# Fitting a minibinder to a Methanococcus DNA repair protein

The surface this binder covers is made of helices and neighboring loops, where lysines and arginines lie among polar side chains and a few nonpolar ones. It belongs to a DNA repair protein from Methanococcus, possibly a single domain of it.

Target sequence: MAVLDYLIIKYPDLRLKMSDSQKVRGYFANKYSSELMFHNHENKSFLYGYPKIQYKVIDKIPHLVGISEGAILLKETAVNEDSIDVDGKTYISKIEVINEKAEFGISKMNTYEFKVPWMPINQENFKKYADSDNFEKEELLKRILAGNILSMAKGFEHTVSERILSDLNLDEITVKFKNKNMVGFKGTFECNFSIPNYLGLGKSVSRGFGTVKKVN

Starting binder, 72 residues: MRRRISREEAEEIVREYLAILDRFFKRGGDEDSPEYDELYEMKGEFFLLLAGENEVPEDIYRAFLEFQRKYR

A model of the two together, with the target as the first chain:
Amino acid sequence: MAVLDYLIIKYPDLRLKMSDSQKVRGYFANKYSSELMFHNHENKSFLYGYPKIQYKVIDKIPHLVGISEGAILLKETAVNEDSIDVDGKTYISKIEVINEKAEFGISKMNTYEFKVPWMPINQENFKKYADSDNFEKEELLKRILAGNILSMAKGFEHTVSERILSDLNLDEITVKFKNKNMVGFKGTFECNFSIPNYLGLGKSVSRGFGTVKKVN
Amino acid sequence: MRRRISREEAEEIVREYLAILDRFFKRGGDEDSPEYDELYEMKGEFFLLLAGENEVPEDIYRAFLEFQRKYR
């Protein structure tokens, strides 16, 4: 079990679409153009990268999430920002800041909800998924989920000491991504791993996909 | 089909995979490409080896060998 620096900035007076998370990212990445963590593409996070600053729109409210060194950077920079430009319009909001330590690592079973759809299926594994029966699909998704968590743990240089176990309660949905229809999932899962709220799993985390929240 | 991987091999595979991924991006690789989709699926499977798995899909292993050659 590790304890990570963790900071969330919410803009509670704004109402944006989930797809606007990319525009929020664009605004901050441009404003803090010298700070690579604000850019947070997988191809620009360099070796082992997991984005330490993430941009989410959850229930229409924009969130900035910083973890580890990303939390420290947000505290020094964006915590002072009460406005965001989206599509040439300036939006002003009070900010709500949560600054705390978050647990990360193997734990008792916790239940998580995907607040933004998870997209574990891509061009490479689509045929395998499509040709699978329901049992095989579930086993594939559990395997991908475990791999996503291990990839995140590697990004924090955290050694995972036990097998990641999971139970899924997910519904398959269609997600539009870069003008393509992709297979995505909504719903809940249980796993024996502590994940800080609003972190993302899987591909396109920097665009807000796969964002999880612990459910009581 | 799945290929059995020893503990020693698993550590080597992950180390080599991460080197390949780094070279992919440093050479201008595109995270939105089919090539990256293949690398991403490998990441999940190979990190499961670090968590104690001792097998990988044969097609993933063959793709890894091709990437190893291409990005040496």

All structures and outcomes here are model predictions, and none has been checked by experiment. Each step makes one or two substitutions in the reference, the best design so far, and is judged against it.

## Charged contacts and their neighbors

What does tryptophan do in place of Glu45, a residue of the binder's second helix that packs against the target's Arg143 and forms a salt bridge with it? The result is a predicted loss, with no reliable binding pose. A bulky neutral ring probably cannot replace the attraction between opposite charges.

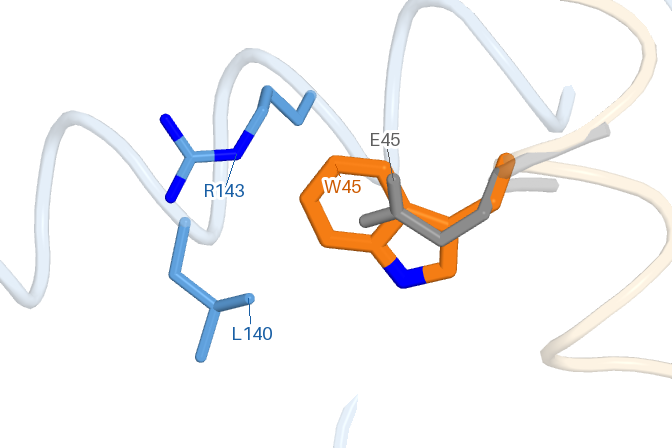
Tryptophan (new side chain, orange) replaces Glu45 (old, gray) near the target's Leu140 and Arg143 (blue). Dashes in these pictures mark polar contacts in a single prediction; the text goes by what most predictions agree on, which may be fewer bonds.

How does the binder fare with histidine in place of Glu31 and arginine in place of Phe47? Glu31, in a loop, pairs with the target's Arg207, touches Asn43 and lies near the like-charged Glu42. Phe47, in the second helix, rests on the target's Leu150, Ser151 and Lys154. A loss is predicted, and the placement becomes uncertain. Removing a salt bridge or bringing positive charge toward Lys154 could each be responsible.

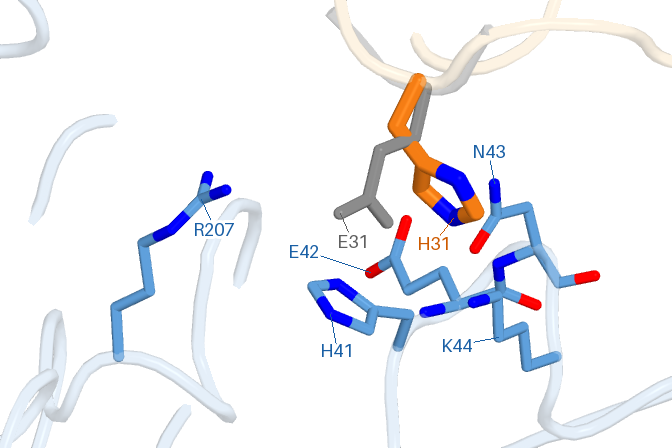
Histidine in place of Glu31, laid onto the earlier pose, with the target's Glu42, Asn43 and Arg207.

What follows from arginine in place of Glu53, a loop residue that forms salt bridges with the target's Arg143 and Arg163? This step gives a predicted loss and no dependable pose. Reversing the charge presumably turns attraction into repulsion.

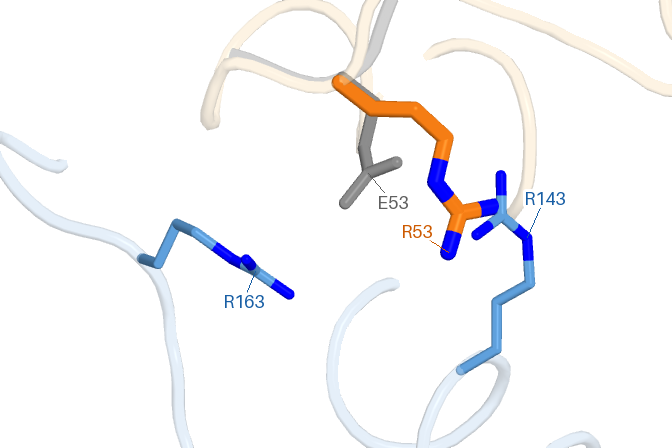
Arginine in place of Glu53, laid onto the earlier pose, with the target's Arg143 and Arg163.

What about phenylalanine in place of Arg2, together with leucine in place of Asp32? Arg2, in the first strand, sits near the target's equally positive Arg143, while Asp32, in a loop, pairs with the target's Lys178 and Arg207. The pair brings a predicted loss, and the binder finds no clear position. Losing the aspartate's salt bridges may outweigh any relief from repulsion, though neither substitution is tried alone.

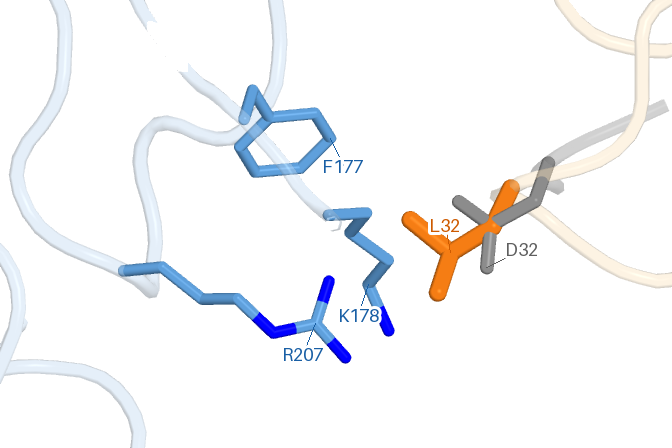
Leucine in place of Asp32, with the target's Phe177, Lys178 and Arg207.

What happens in the second helix with glutamine in place of Glu41 and glutamate in place of Lys43? Glu41 touches the target's Asn125 and pairs with Lys128, whereas Lys43 only grazes the target's Ser151. The prediction is essentially unchanged, so the reference stays. Gln41 now lies against the target's Glu124, and Glu43 hydrogen-bonds to Ser151. The changes may offset each other, or both may matter little.

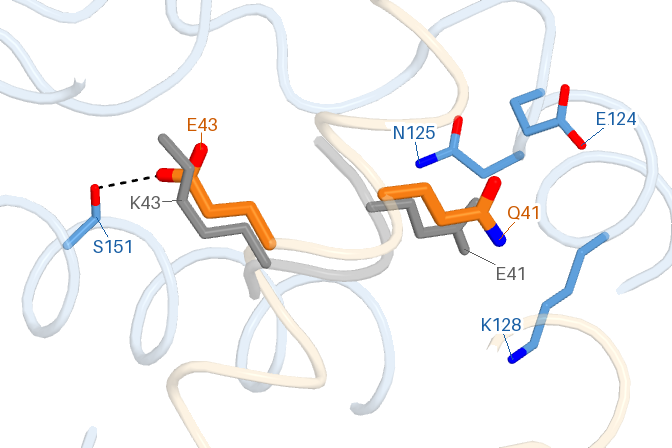
Glutamine in place of Glu41 and glutamate in place of Lys43, with the target's Glu124, Asn125, Lys128 and Ser151.

Where does lysine in place of Glu31 lead when combined with tryptophan in place of Glu45? These glutamates pair with the target's Arg207 and Arg143, respectively. It leads to a predicted loss, without a trustworthy pose. Both salt bridges are forfeited, but the tryptophan already gives a loss alone, so the lysine's share is unknown.

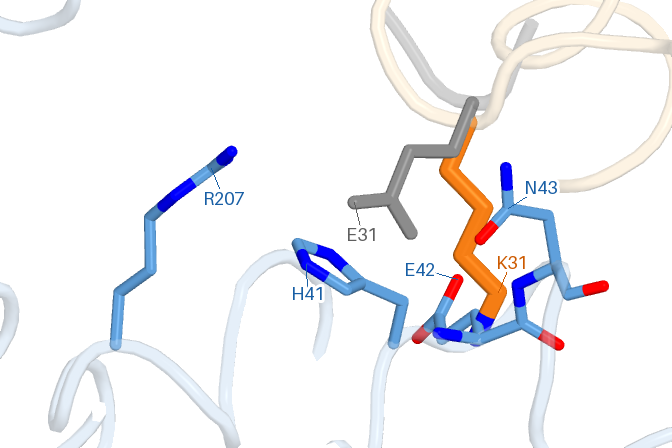
Lysine in place of Glu31, laid onto the earlier pose, with the target's Glu42, Asn43 and Arg207.

## Along the second helix

What is the effect of alanine in place of Leu48, which packs against the target's Arg143, Ala146 and Leu150? The substitution yields a predicted gain and is carried into the new reference. Ala48 keeps the contact with Arg143, and the binder shifts: its Phe47 reaches the target's Gly147, its Glu41 meets Asn122, and its Asp37 takes over from Asp32 in pairing with Lys178. The smaller side chain may let the helix settle more comfortably with the bulky Phe47 next door.

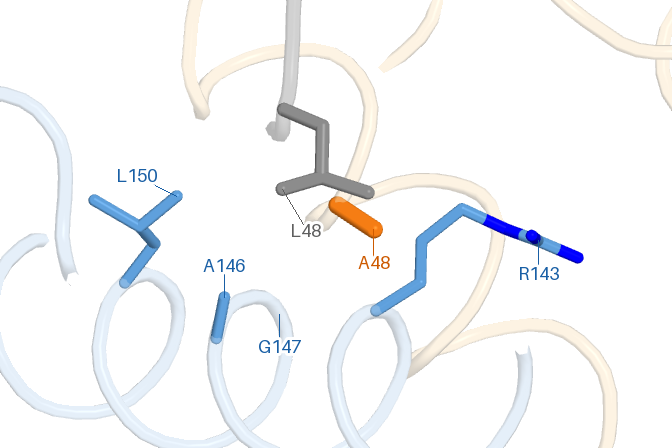
Alanine in place of Leu48, with the target's Arg143, Ala146, Gly147 and Leu150.

How does tyrosine behave in place of Asp37, which now forms salt bridges with the target's Lys178 and Lys203? A large loss is predicted, and no convincing pose remains. A site flanked by lysines probably suits a compact acid much better than a big neutral ring.

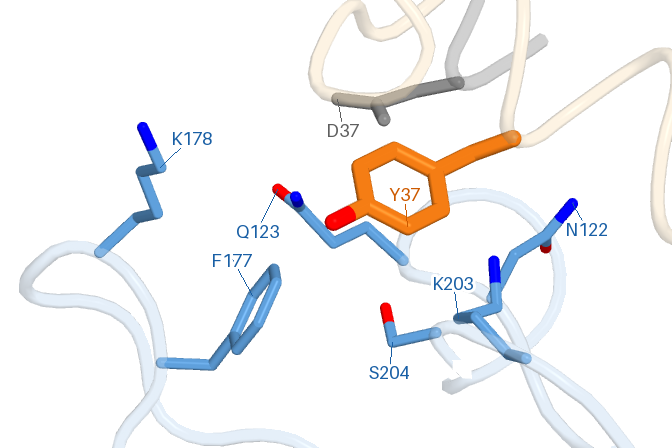
Tyrosine in place of Asp37, with the target's Asn122, Lys178 and Lys203.

What comes of histidine in place of Tyr40 and valine in place of Ala51? Tyr40 lies against the target's Gly202 and Lys203 and hydrogen-bonds to their backbone, while Ala51 just brushes the target's Leu150. Together they give a predicted loss and an uncertain placement. Histidine may be too short to reach as tyrosine does, but this step cannot separate the substitutions.

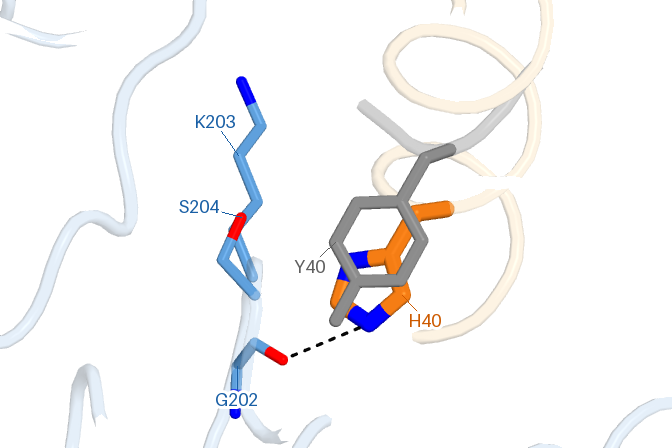
Histidine in place of Tyr40, with the target's Gly202, Lys203 and Ser204.

And what of leucine in place of Phe47, paired with valine in place of Ala51? Phe47 covers the target's Gly147, Leu150, Ser151 and Lys154, and Ala51 makes only slight contact with Leu150. Here the predicted gain is large, and both substitutions enter the reference. Leu47 packs against Leu150 and Lys154, while Val51 meets Leu150 and the target's Val160. The pose moves again, restoring the salt bridge from the binder's Asp32 to Lys178 at the expense of Asp37's. Less bulk at one position and more a helical turn away probably matches this nonpolar patch better, although neither substitution can claim the credit alone.

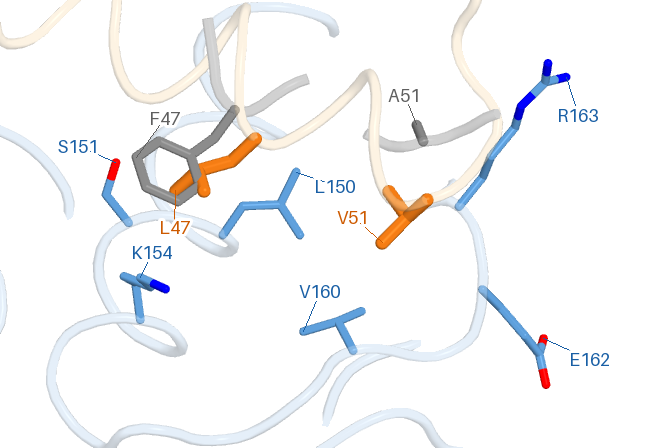
Leucine in place of Phe47 and valine in place of Ala51, with the old binder laid onto the new pose beside the target's Leu150, Lys154 and Val160.

What results from lysine in place of Pro34 and tyrosine in place of Gly44? Pro34 lightly touches the target's Glu124, and Gly44 skims its Gly147, Leu150 and Ser151. The predicted loss is large, with no reliable pose. Glycine may be what lets the helices approach closely, leaving no room for a ring, though the lysine could also contribute.

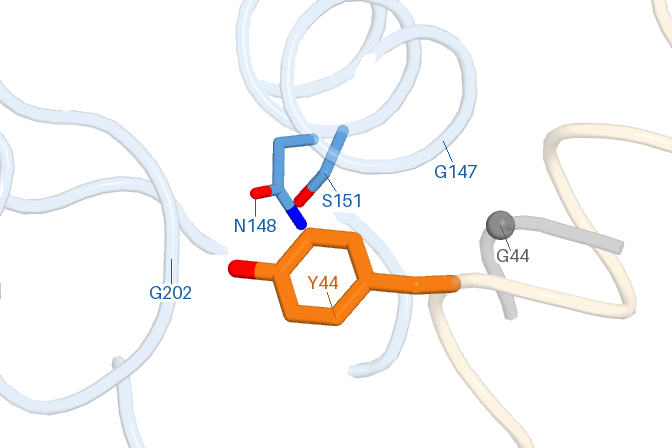
Tyrosine in place of Gly44, with the target's Gly147, Asn148, Ser151 and Gly202.

## The first helix and the target's loops

What does arginine do in place of Leu21, a first-helix residue with no consistent target contact? It causes a large predicted loss and leaves the placement unresolved. The contacts do not explain this; the leucine may support the binder's own fold.

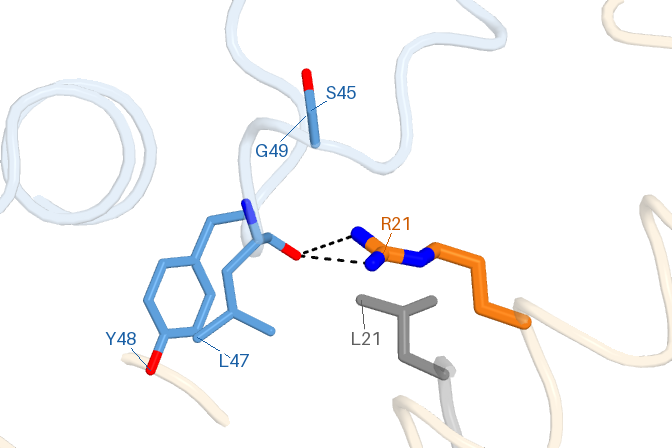
Arginine in place of Leu21, with the target's Ser45, Leu47, Tyr48 and Gly49.

How does histidine in place of Tyr40 fare by itself, now that the tyrosine packs against the target's Ser151, Gly202 and Lys203? The outcome is a large predicted loss. His40 keeps only Gly202, and the binder's Tyr36 and Asp37 stop packing against Lys203. New contacts elsewhere do not make up for it, which suggests that the larger ring helps seat the helix against this loop.

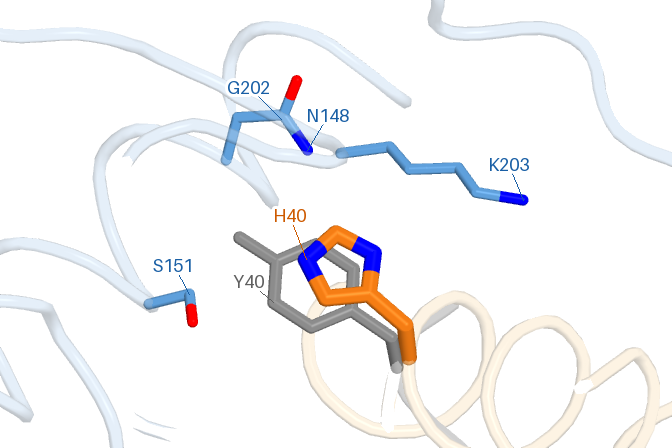
Histidine in place of Tyr40, with the target's Asn148, Ser151, Gly202 and Lys203.

What changes with glutamate in place of Pro34, which barely reaches the target's Glu124? A loss is predicted, even though Glu34 forms a salt bridge with the target's Lys180 and hydrogen bonds appear elsewhere. These contacts do not account for the outcome. Proline may help shape the helix, or the added acid may sit too near Glu124.

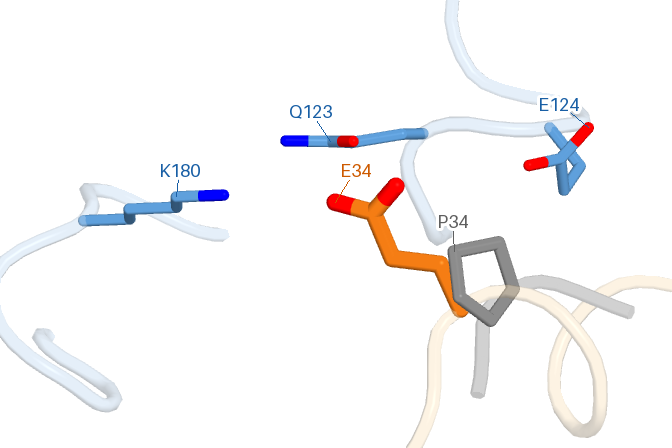
Glutamate in place of Pro34, with the target's Gln123, Glu124 and Lys180.

What about leucine in place of Phe25, a first-helix residue in glancing contact with the target's Glu42? Neither gain nor loss is predicted, and the reference keeps phenylalanine. Leu25 packs against the target's Asn43, while the binder's Asp37 loses its packing against Lys203. This position seems to accept either nonpolar side chain.

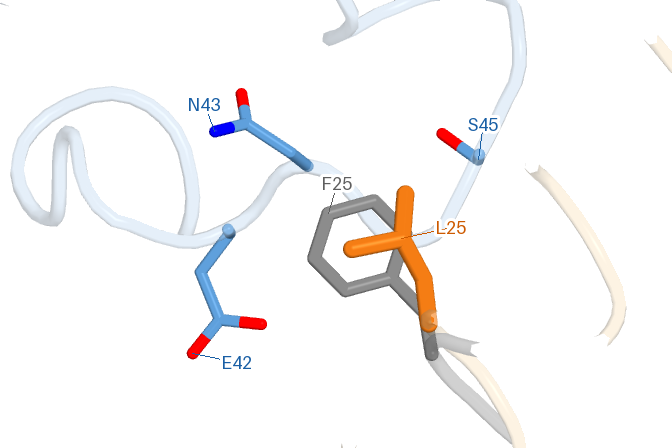
Leucine in place of Phe25, with the target's Glu42, Asn43 and Ser45.

## Facing the target's helices

What follows from isoleucine in place of Asp59, a third-helix residue that forms a salt bridge with the target's Lys128? The step brings a large predicted loss and no dependable pose. Losing the charge may contribute, but a branched nonpolar side chain could also disturb the binder's helix.

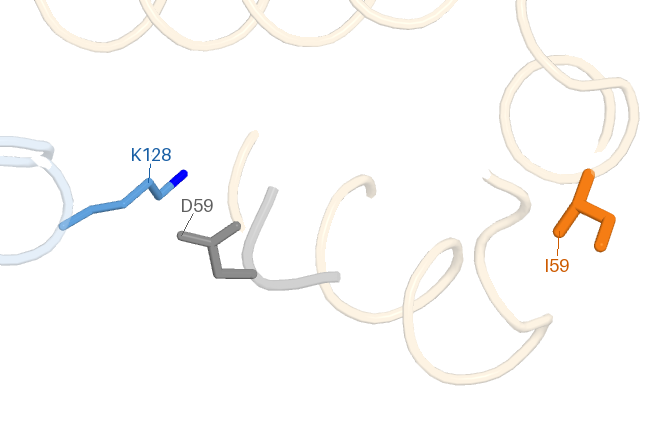
Isoleucine in place of Asp59, laid onto the earlier pose, with the target's Lys128.

What happens with leucine in place of Ala48, which in this reference only brushes the target's Leu150? A gain is predicted, and the leucine is kept. It packs against the target's Arg143, Ala146 and Leu150, while the binder's Glu53 pairs with Arg143, and its Asp37 and Glu41 hydrogen-bond to Asn122 and Asn125. Asp59's salt bridge disappears, so that bridge looks dispensable. This step undoes the earlier trimming, probably because Leu47 and Val51 now seat the helix in a way that leaves room for leucine.

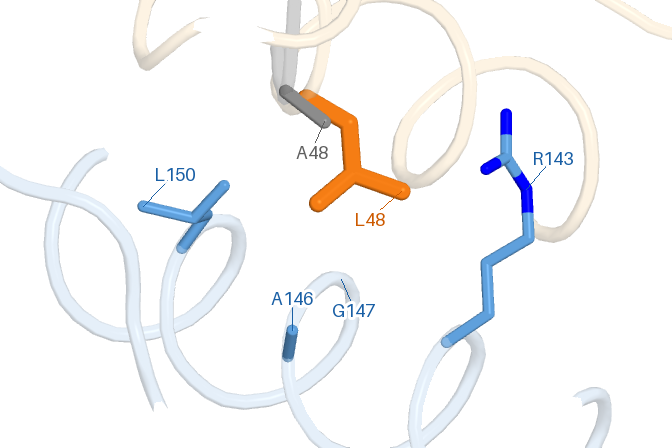
Leucine in place of Ala48, with the target's Arg143, Ala146, Gly147 and Leu150.

## The interface as a whole

That design is the best overall, a large predicted gain over the start, with a confidently modelled interface. It differs from the start only by leucine in place of Phe47 and valine in place of Ala51.

Final binder: MRRRISREEAEEIVREYLAILDRFFKRGGDEDSPEYDELYEMKGEFLLLLVGENEVPEDIYRAFLEFQRKYR

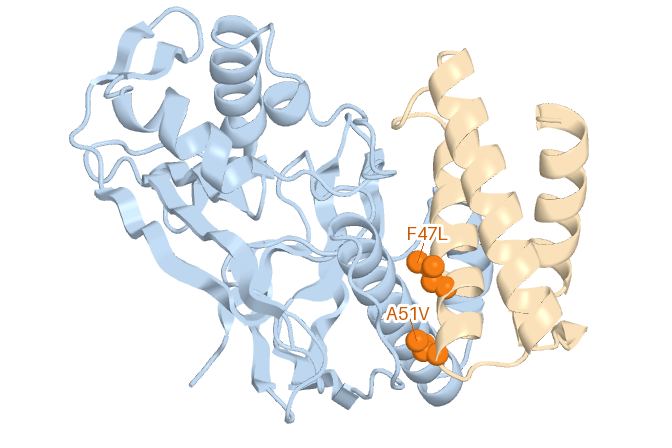
The final complex, with the target pale blue, the binder pale orange and the side chains that differ from the start as orange spheres.

The predictions favor a binder whose second helix sets medium-sized aliphatic side chains, Leu47, Leu48 and Val51, around the target's Leu150. Their sizes are best chosen together, since the preference at position 48 depends on its neighbors. They also favor the binder's Tyr40 against the target's Gly202 and Lys203, and probably a tiny residue at binder position 44.

Around this core, the models prefer acids facing the target's positive charges: Glu45 and Glu53 toward Arg143, Glu53 also toward Arg163, Asp37 toward Lys203, and, less certainly, Asp32 toward Lys178 and Arg207. The substitutions to avoid are those that reverse these charges, swap them for bulky neutral groups or shrink Tyr40 to histidine. The binder's Leu21, Pro34 and Asp59 also seem best left alone, however little they touch the target.